User: The target is the ribonuclease VapC from Pseudomonadota: MNVLVDTSVWVGHFKQRNERLVALLEAGLVVCHPYVVVEIACGTPPGWQSIIEMLAELESVPVAAPDELRALIERRALFGRGCGFVDVSLLASALLKDQTRIWTLDKRLEAVAAELDRAYRPALQS
The starting minibinder is: LKEELEEIIERALKAIREGDYEKLVELVDKLRKIIEEADEDEIDPEFYILFELLINYLRKHGLIEEYRRVARR

In silico complex, binder last:
């Protein structure tokens, strides 16, 4: 199984250690979307370049073309759900790559991913 | 402690850019020792991720066995 980690989870970890994210990295289960790397780079203050450089070395996911994203939005009725461009791109990538689930702190994206059977929900309890 | 970890990371990234893989392996082992010996509260969260990302880099570039040999010393 692969865990596609959204920007919200990465940023959250840098504020307060997320033991689950560290464990998934140790297990080699984390995959990274190229657009997530770009989002982190756009919002990251100086000194985060080390993390961005190393995130680009993680296993990547297929990136859907714009016409594929529009087809997905229509087919799955994603219009008006509060999902932006990057969110729909993550959903598409999780559908294209076998055994891939999205881990996000964004409740809207999580709900849509769960409807598609592509949400990763870490086991927070024993 | 933080200043030491930041210096090691910067040197590791420089070693990557220069292709100095012998130095890279030594720096990653040094980073591991500091992380393993420190209390959980002493290490900022980013260093755990950076360590795991550096291990992934070593694996990807065929350096993991050299790293293990150095780490056993």
């Amino acid at each position: 199984m692969n865990v596609l980690v959204d920007t919200s989870v990465w940023v959250g970890h840098f504020k307060q250690r997320n033991e689950r994210l560290v464990a998934l990295l140790e297990a080699g289960l984390v995959v990274c979307h190229p657009y997530v790397v770009v989002e982190i780079a756009c919002g990251t203050p100086p000194g985060w370049q080390s993390i961005i450089e190393m995130l680009a070395e993680l296993e990547s996911v297929p990136v859907a073309a714009p016409d594929e994203l529009r087809a997905l939005i229509e087919r799955r009725a994603l219009f008006g759900r509060g999902c932006g461009f990057v969110d729909v791109s993550l959903l598409a990538s999780a559908l294209l790559k076998d055994q891939t689930r999205i881990w996000t702190l964004d409740k809207r994206l999580e709900a849509v991913a769960a409807e598609l059977d592509r949400a990763y929900r870490p086991a927070l309890q024993s | 402690l933080k200043e030491e970890l930041e210096e090691i990371i910067e040197r590791a990234l420089k070693a990557i850019r220069e292709g100095d893989y012998e130095k890279l392996v030594e720096l990653v082992d040094k980073l591991r020792k500091i992380i393993e010996e420190a209390d959980e509260d002493e290490i900022d969260p980013e260093f755990y991720i950076l360590f795991e990302l550096l291990i992934n880099y070593l694996r990807k570039h065929g350096l993991i066995e050299e790293y293990r040999r150095v780490a056993r010393r």
Where do they meet?

Reply: The binder's first and third helices lie against a largely helical site. Binder Leu13, Ile16 and Leu53 gather around target Met54, while binder Ile49 reaches target Trp10 and Leu25. All structures and effects here come from computational predictions of the interface, not measurements.

User: What happens with aspartate in place of binder Glu10 and tyrosine in place of Leu13?

Reply: The mutant is predicted to bind worse, and no reliable pose emerges. Glu10 only grazes target Ser50, whereas Leu13 rests on target Ser50, Glu53 and Met54. Tyrosine may be too bulky there, but neither substitution is isolated. The starting design remains the template for further mutants.

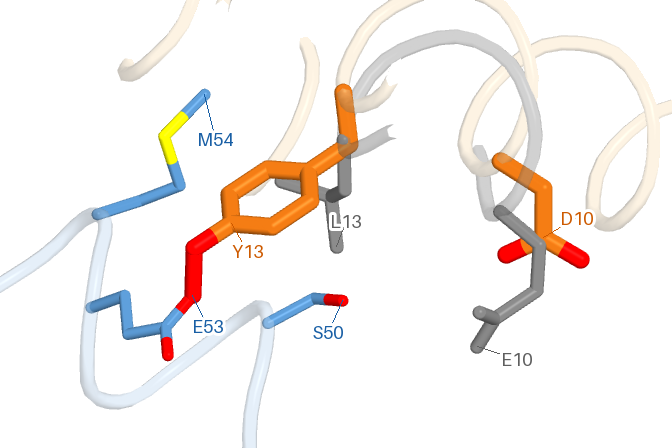
Tyrosine in place of Leu13 and aspartate in place of Glu10 near target Ser50, Glu53 and Met54, with old side chains gray, new ones orange and target residues blue. The close-ups each come from a single predicted structure, whose polar contacts are dashed; only those that persist from model to model count as bonds in the text.

User: And lysine in place of Glu46?

Reply: This is predicted to bind far better and becomes the template. Glutamate scarcely reaches target Phe14 and Ile51. Lysine hydrogen-bonds to the target's Gly47 backbone and packs against Trp48 and Ile51, plausibly because its amine can donate to a carbonyl while its long stem covers nonpolar surface. The pose also shifts, bringing binder Ile49 onto target Phe14 and Trp48.

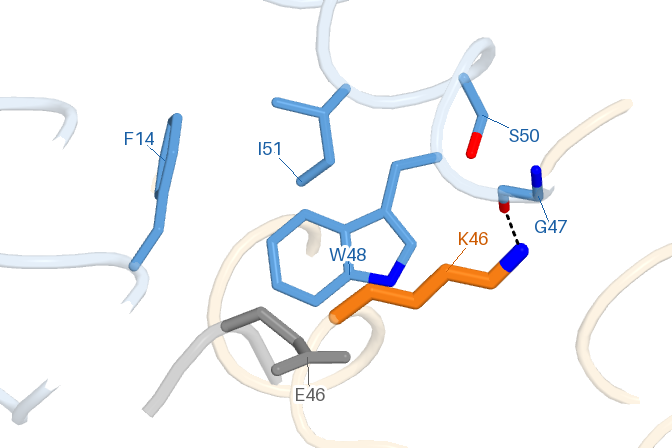
Lysine in place of Glu46, beside target Gly47, Trp48 and Ile51.

User: What about leucine in place of Ile16 with aspartate in place of Asn56?

Reply: The pair is predicted to be tolerated, without a gain, so the template stays. Leucine keeps isoleucine's contacts with target Met54 and Glu57. Aspartate still touches target Leu25 but loses asparagine's hydrogen bonds to the Leu29 and Val30 backbone. Binder Lys60 picks up a bond to that Val30 backbone, perhaps compensating.

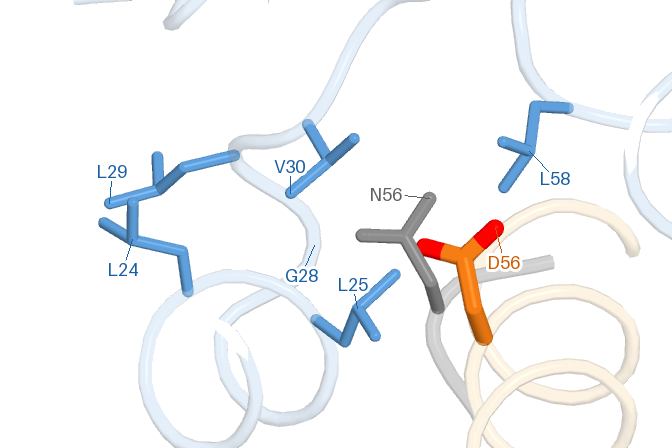
Aspartate in place of Asn56, near target Leu25, Leu29 and Val30.

User: Isoleucine in place of Asp44?

Reply: Predicted binding is essentially unchanged, and Asp44 stays. This loop residue only brushes target Trp48, and isoleucine finds no lasting contact.

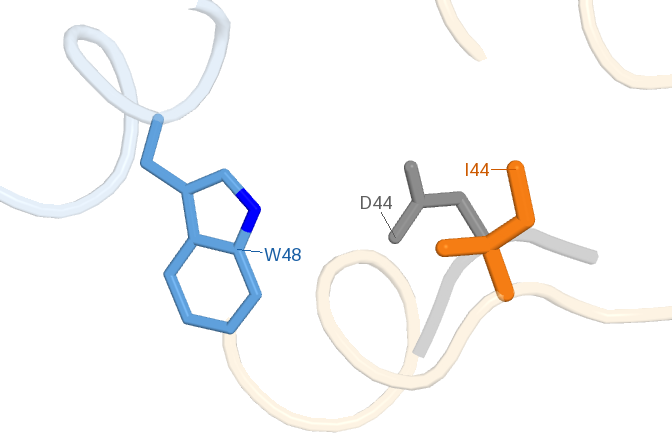
Isoleucine in place of Asp44, near target Trp48.

User: How does lysine in place of Arg59 fare?

Reply: It is predicted to be neutral and is not kept. Lysine still lies against target Ala27 and Gly28 but lacks arginine's hydrogen bond to the Glu26 backbone, suggesting that bond is dispensable.

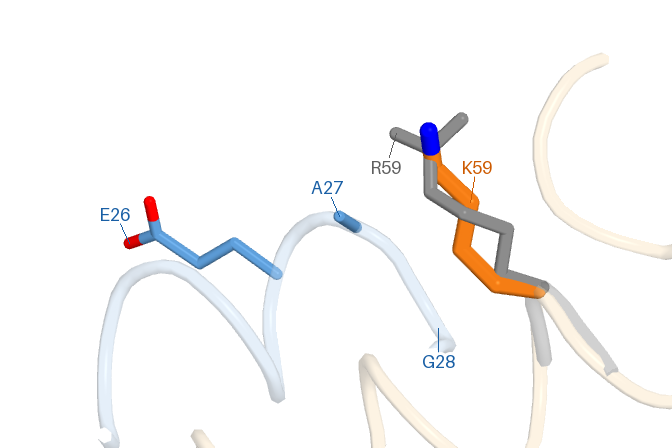
Lysine in place of Arg59, by target Glu26, Ala27 and Gly28.

User: Suppose lysine in place of Arg59 comes with aspartate in place of Glu52?

Reply: That too is predicted to be tolerated, leaving the template as it is. Lysine behaves as before. The shorter aspartate loses glutamate's hydrogen bond to target His13 and salt bridge to target Arg17, and sits near the like-charged target Glu26. The contacts do not explain why this costs so little.

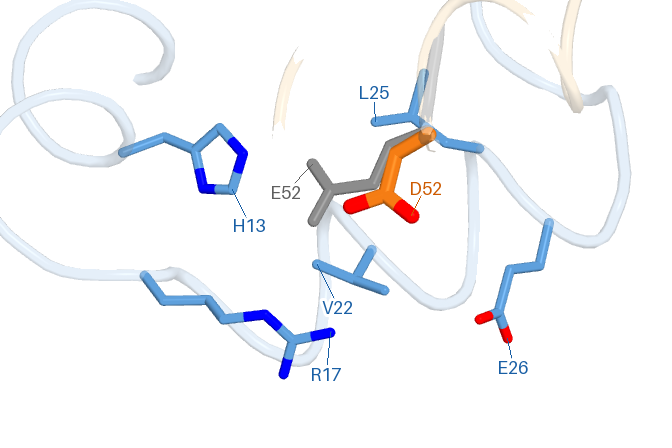
Aspartate in place of Glu52, among target His13, Arg17, Leu25 and Glu26.

User: Tyrosine in place of binder Arg17, plus serine in place of Leu50?

Reply: This mutant is predicted to bind worse and is set aside. Arginine is only marginally in contact in this template, and tyrosine makes no steady contact. Leu50 covers target Ser50, Ile51 and Met54, while serine reaches only Met54. Lost nonpolar packing is a likely cause, though the substitutions cannot be separated.

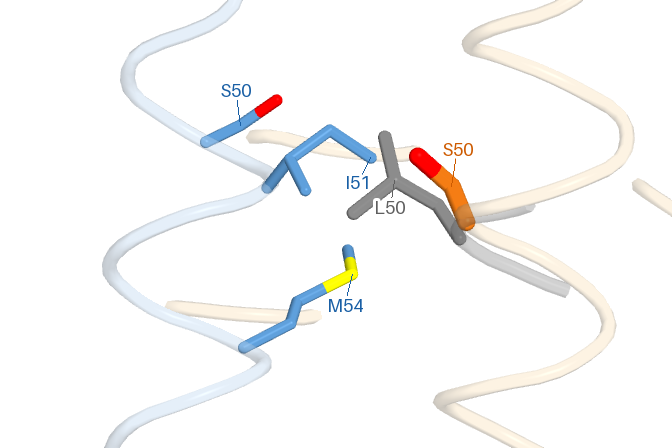
Serine in place of Leu50, facing target Ser50, Ile51 and Met54.

User: Methionine in place of Leu50, plus histidine in place of Arg59?

Reply: Together they are predicted to be advantageous, and both enter the template. Methionine keeps leucine's partners, and histidine keeps arginine's, including the bond to the target's Glu26 backbone. Binder Leu53 gains contact with target Ile51, and binder Arg17 regains a salt bridge with target Glu53. The fit may be subtly better, but neither substitution can take the credit alone.

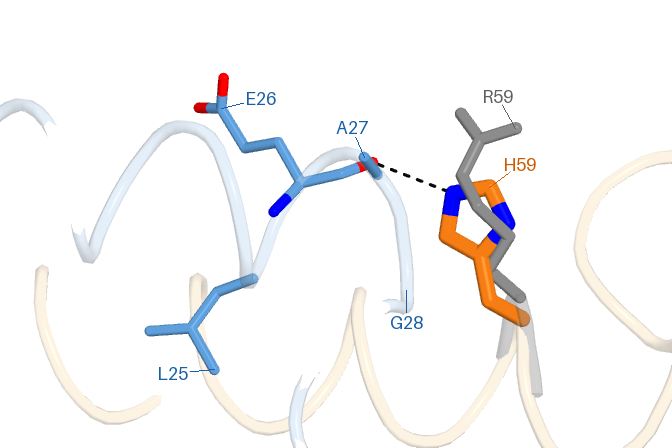
Histidine in place of Arg59, beside target Glu26, Ala27 and Gly28.

User: What of lysine in place of Glu10 and valine in place of Ile16?

Reply: Little change in binding is predicted, so neither is adopted. Position 10 goes from grazing target Ser50 to having no steady partner. The smaller valine keeps target Glu57 but loses Met54, apparently at little cost.

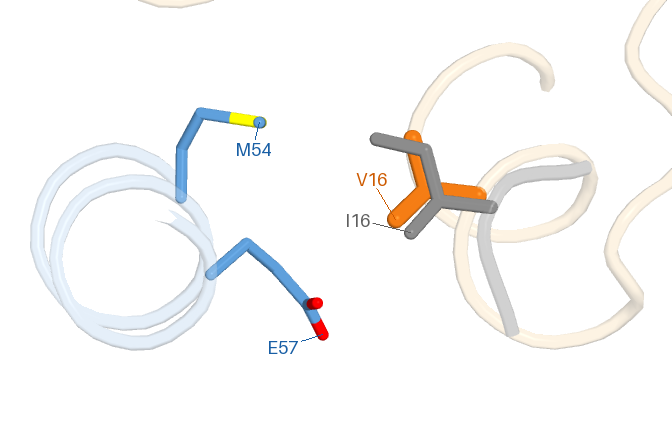
Valine in place of Ile16, near target Met54 and Glu57.

User: Arginine in place of Lys60?

Reply: The substitution is predicted to be tolerated, but Lys60 stays. Both hydrogen-bond to target Asn2 and the Gly28 backbone. Arginine loses the salt bridge to target Glu59 and approaches the positive target Lys97, so the shared bonds may matter more.

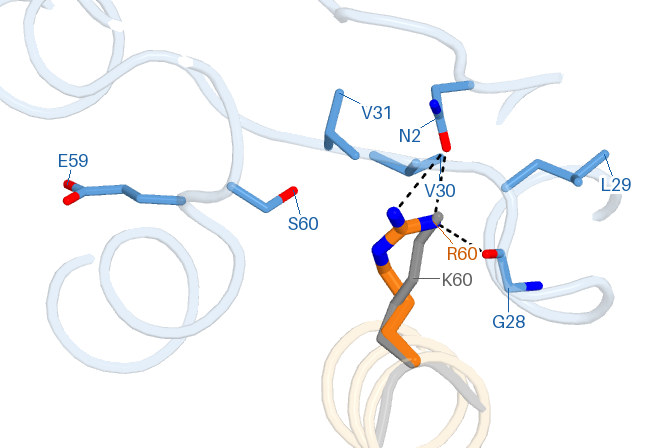
Arginine in place of Lys60, near target Asn2, Gly28 and Glu59.

User: Glutamate in place of Asp41?

Reply: No real difference is predicted, and the template stands. Neither acid holds a contact with the target from this loop.

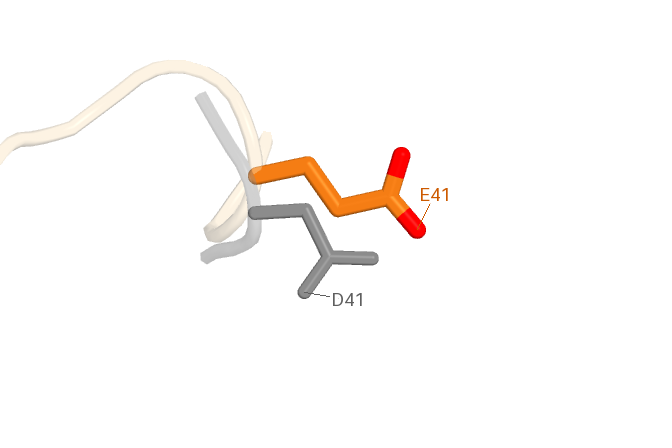
Glutamate in place of Asp41, with no target residue close enough to draw.

User: Tyrosine in place of Phe51 with alanine in place of Leu54?

Reply: The mutant is predicted to bind about as well and is not carried forward. Neither ring engages the target. Alanine gives up most of leucine's contact with target Met54, which other binder residues probably cover well enough.

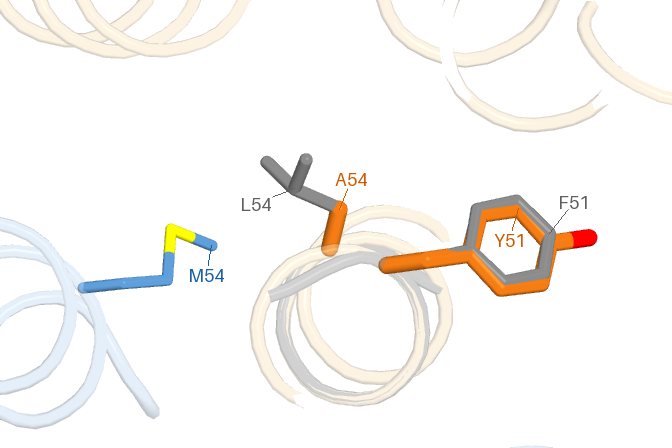
Alanine in place of Leu54 and tyrosine in place of Phe51, with target Met54.

User: And tyrosine in place of Phe51 alone?

Reply: It is predicted to be neutral, again with no steady target contact, and Phe51 stays. This suggests tyrosine is not masking a penalty from alanine in the paired mutant.

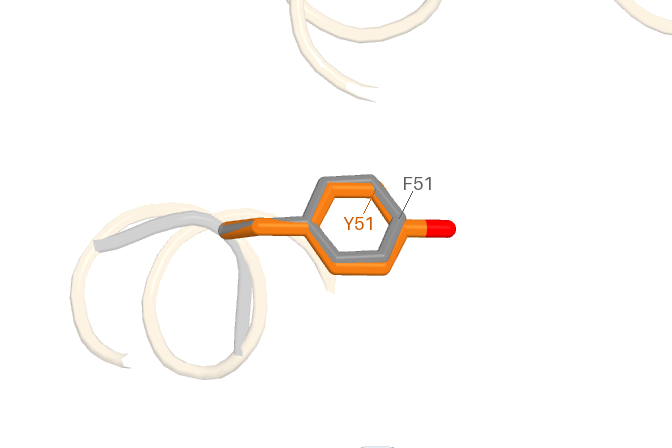
Tyrosine in place of Phe51, with no target residue near enough to show.

User: What does valine in place of Asn56 do?

Reply: It is predicted to be severely damaging and is rejected. Valine touches target Leu25 and Leu58 but cannot make asparagine's side-chain bonds to the Leu29 and Val30 backbone. Since aspartate also loses those bonds yet is tolerated in its pair, polarity or shape probably matters too.

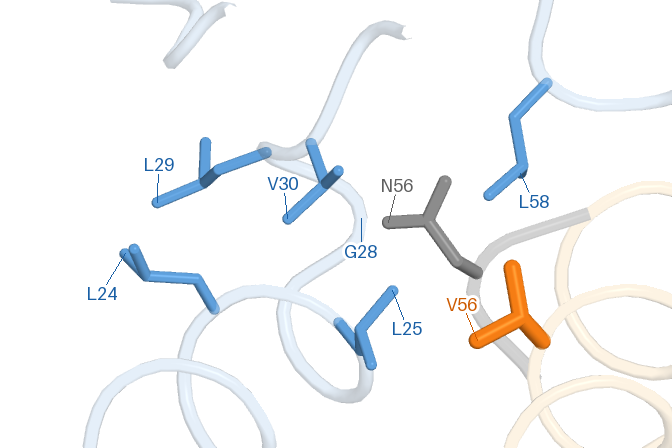
Valine in place of Asn56, near target Leu25, Leu29, Val30 and Leu58.

User: Phenylalanine in place of Leu53 with glutamate in place of Lys60?

Reply: Far worse binding is predicted, with no trustworthy pose, so the template holds. Leu53 nestles among target Trp10, Leu25, Ile51, Met54 and Leu55, where a ring may not fit. Glutamate would replace lysine's attraction to target Glu59 with repulsion. Either could be responsible.

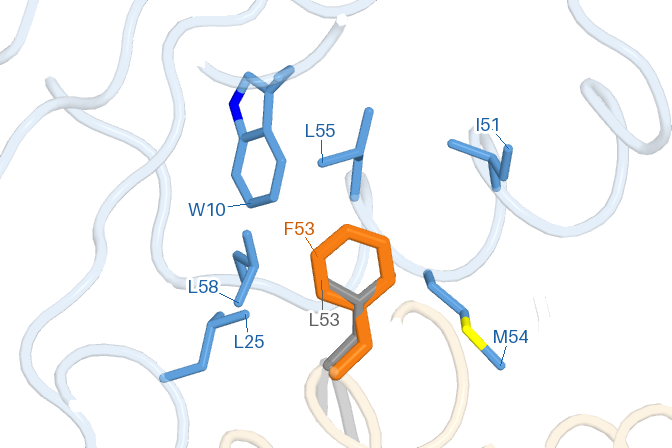
Phenylalanine in place of Leu53, among target Trp10, Leu25, Ile51, Met54 and Leu55.

User: Phenylalanine in place of Asn56?

Reply: This is predicted to bind much worse and is dropped. The ring keeps asparagine's packing partners and adds target Leu58, but the backbone hydrogen bonds vanish, and binder Leu53 loses target Ile51. Nonpolar bulk seems a poor match for this loop's backbone.

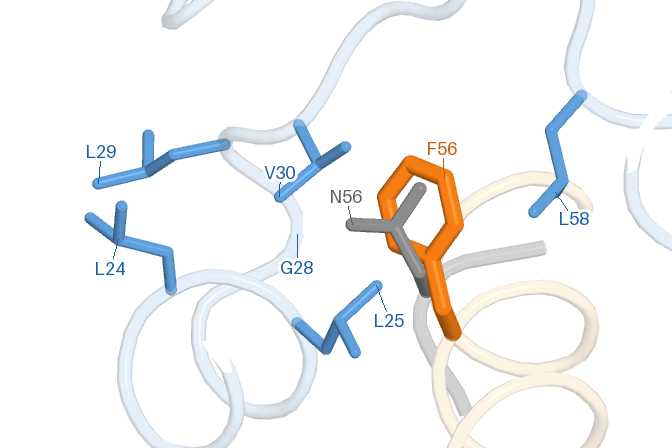
Phenylalanine in place of Asn56, against target Leu25, Gly28, Val30 and Leu58.

User: Aspartate in place of Tyr48 with tryptophan in place of Asn56?

Reply: The combination is predicted to be highly damaging. Tyr48 has no steady partner, and aspartate hardly reaches target Arg17. Tryptophan keeps a bond to the target's Val30 backbone and extends to Trp10, Val31 and Cys32, but binder Leu13 and Ile16 lose contacts. Its bulk may displace the binder, although it is not isolated here.

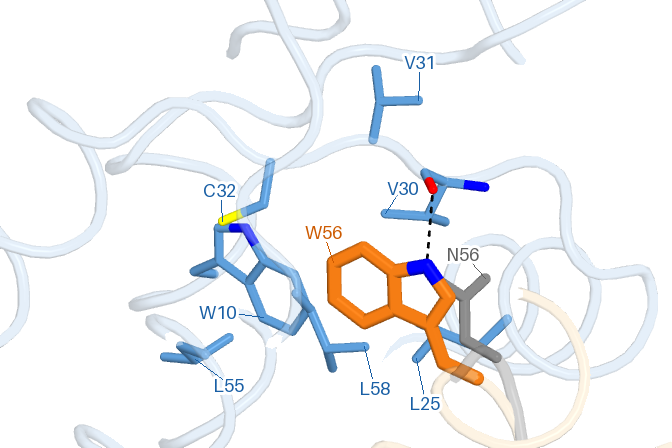
Tryptophan in place of Asn56, among target Trp10, Leu25, Val30 and Cys32.

User: Which design is best overall?

Reply: The template carrying Lys46, Met50 and His59, which is predicted to bind far better than the start, with a confidently modelled interface: LKEELEEIIERALKAIREGDYEKLVELVDKLRKIIEEADEDEIDPKFYIMFELLINYLHKHGLIEEYRRVARR

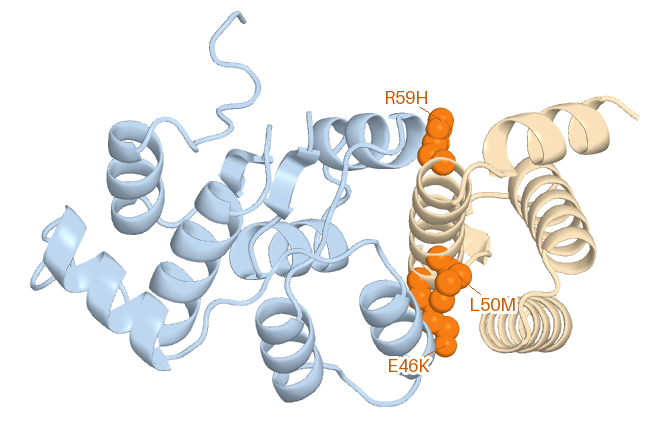
The final complex, with the target pale blue, the binder pale orange and the changed side chains as orange spheres.

User: What does this target want from a binder?

Reply: The predictions favor lysine at binder position 46, reaching the target's Gly47 backbone and Trp48, and a small polar residue, preferably asparagine, at 56 against the target's Leu29–Val30 loop. Between them, nonpolar Ile49, Met50 and Leu53, helped by Leu13, cover the patch around target Ile51 and Met54. Histidine suits 59 alongside Met50, and lysine or arginine suits 60. Binder positions 41, 44, 51 and 54 accept the changes tried.

The clearest things to avoid are nonpolar or bulky residues at 56. Rings at 13 or 53, serine at 50 and an acid at 60 are also suspect, though each appears only alongside another substitution.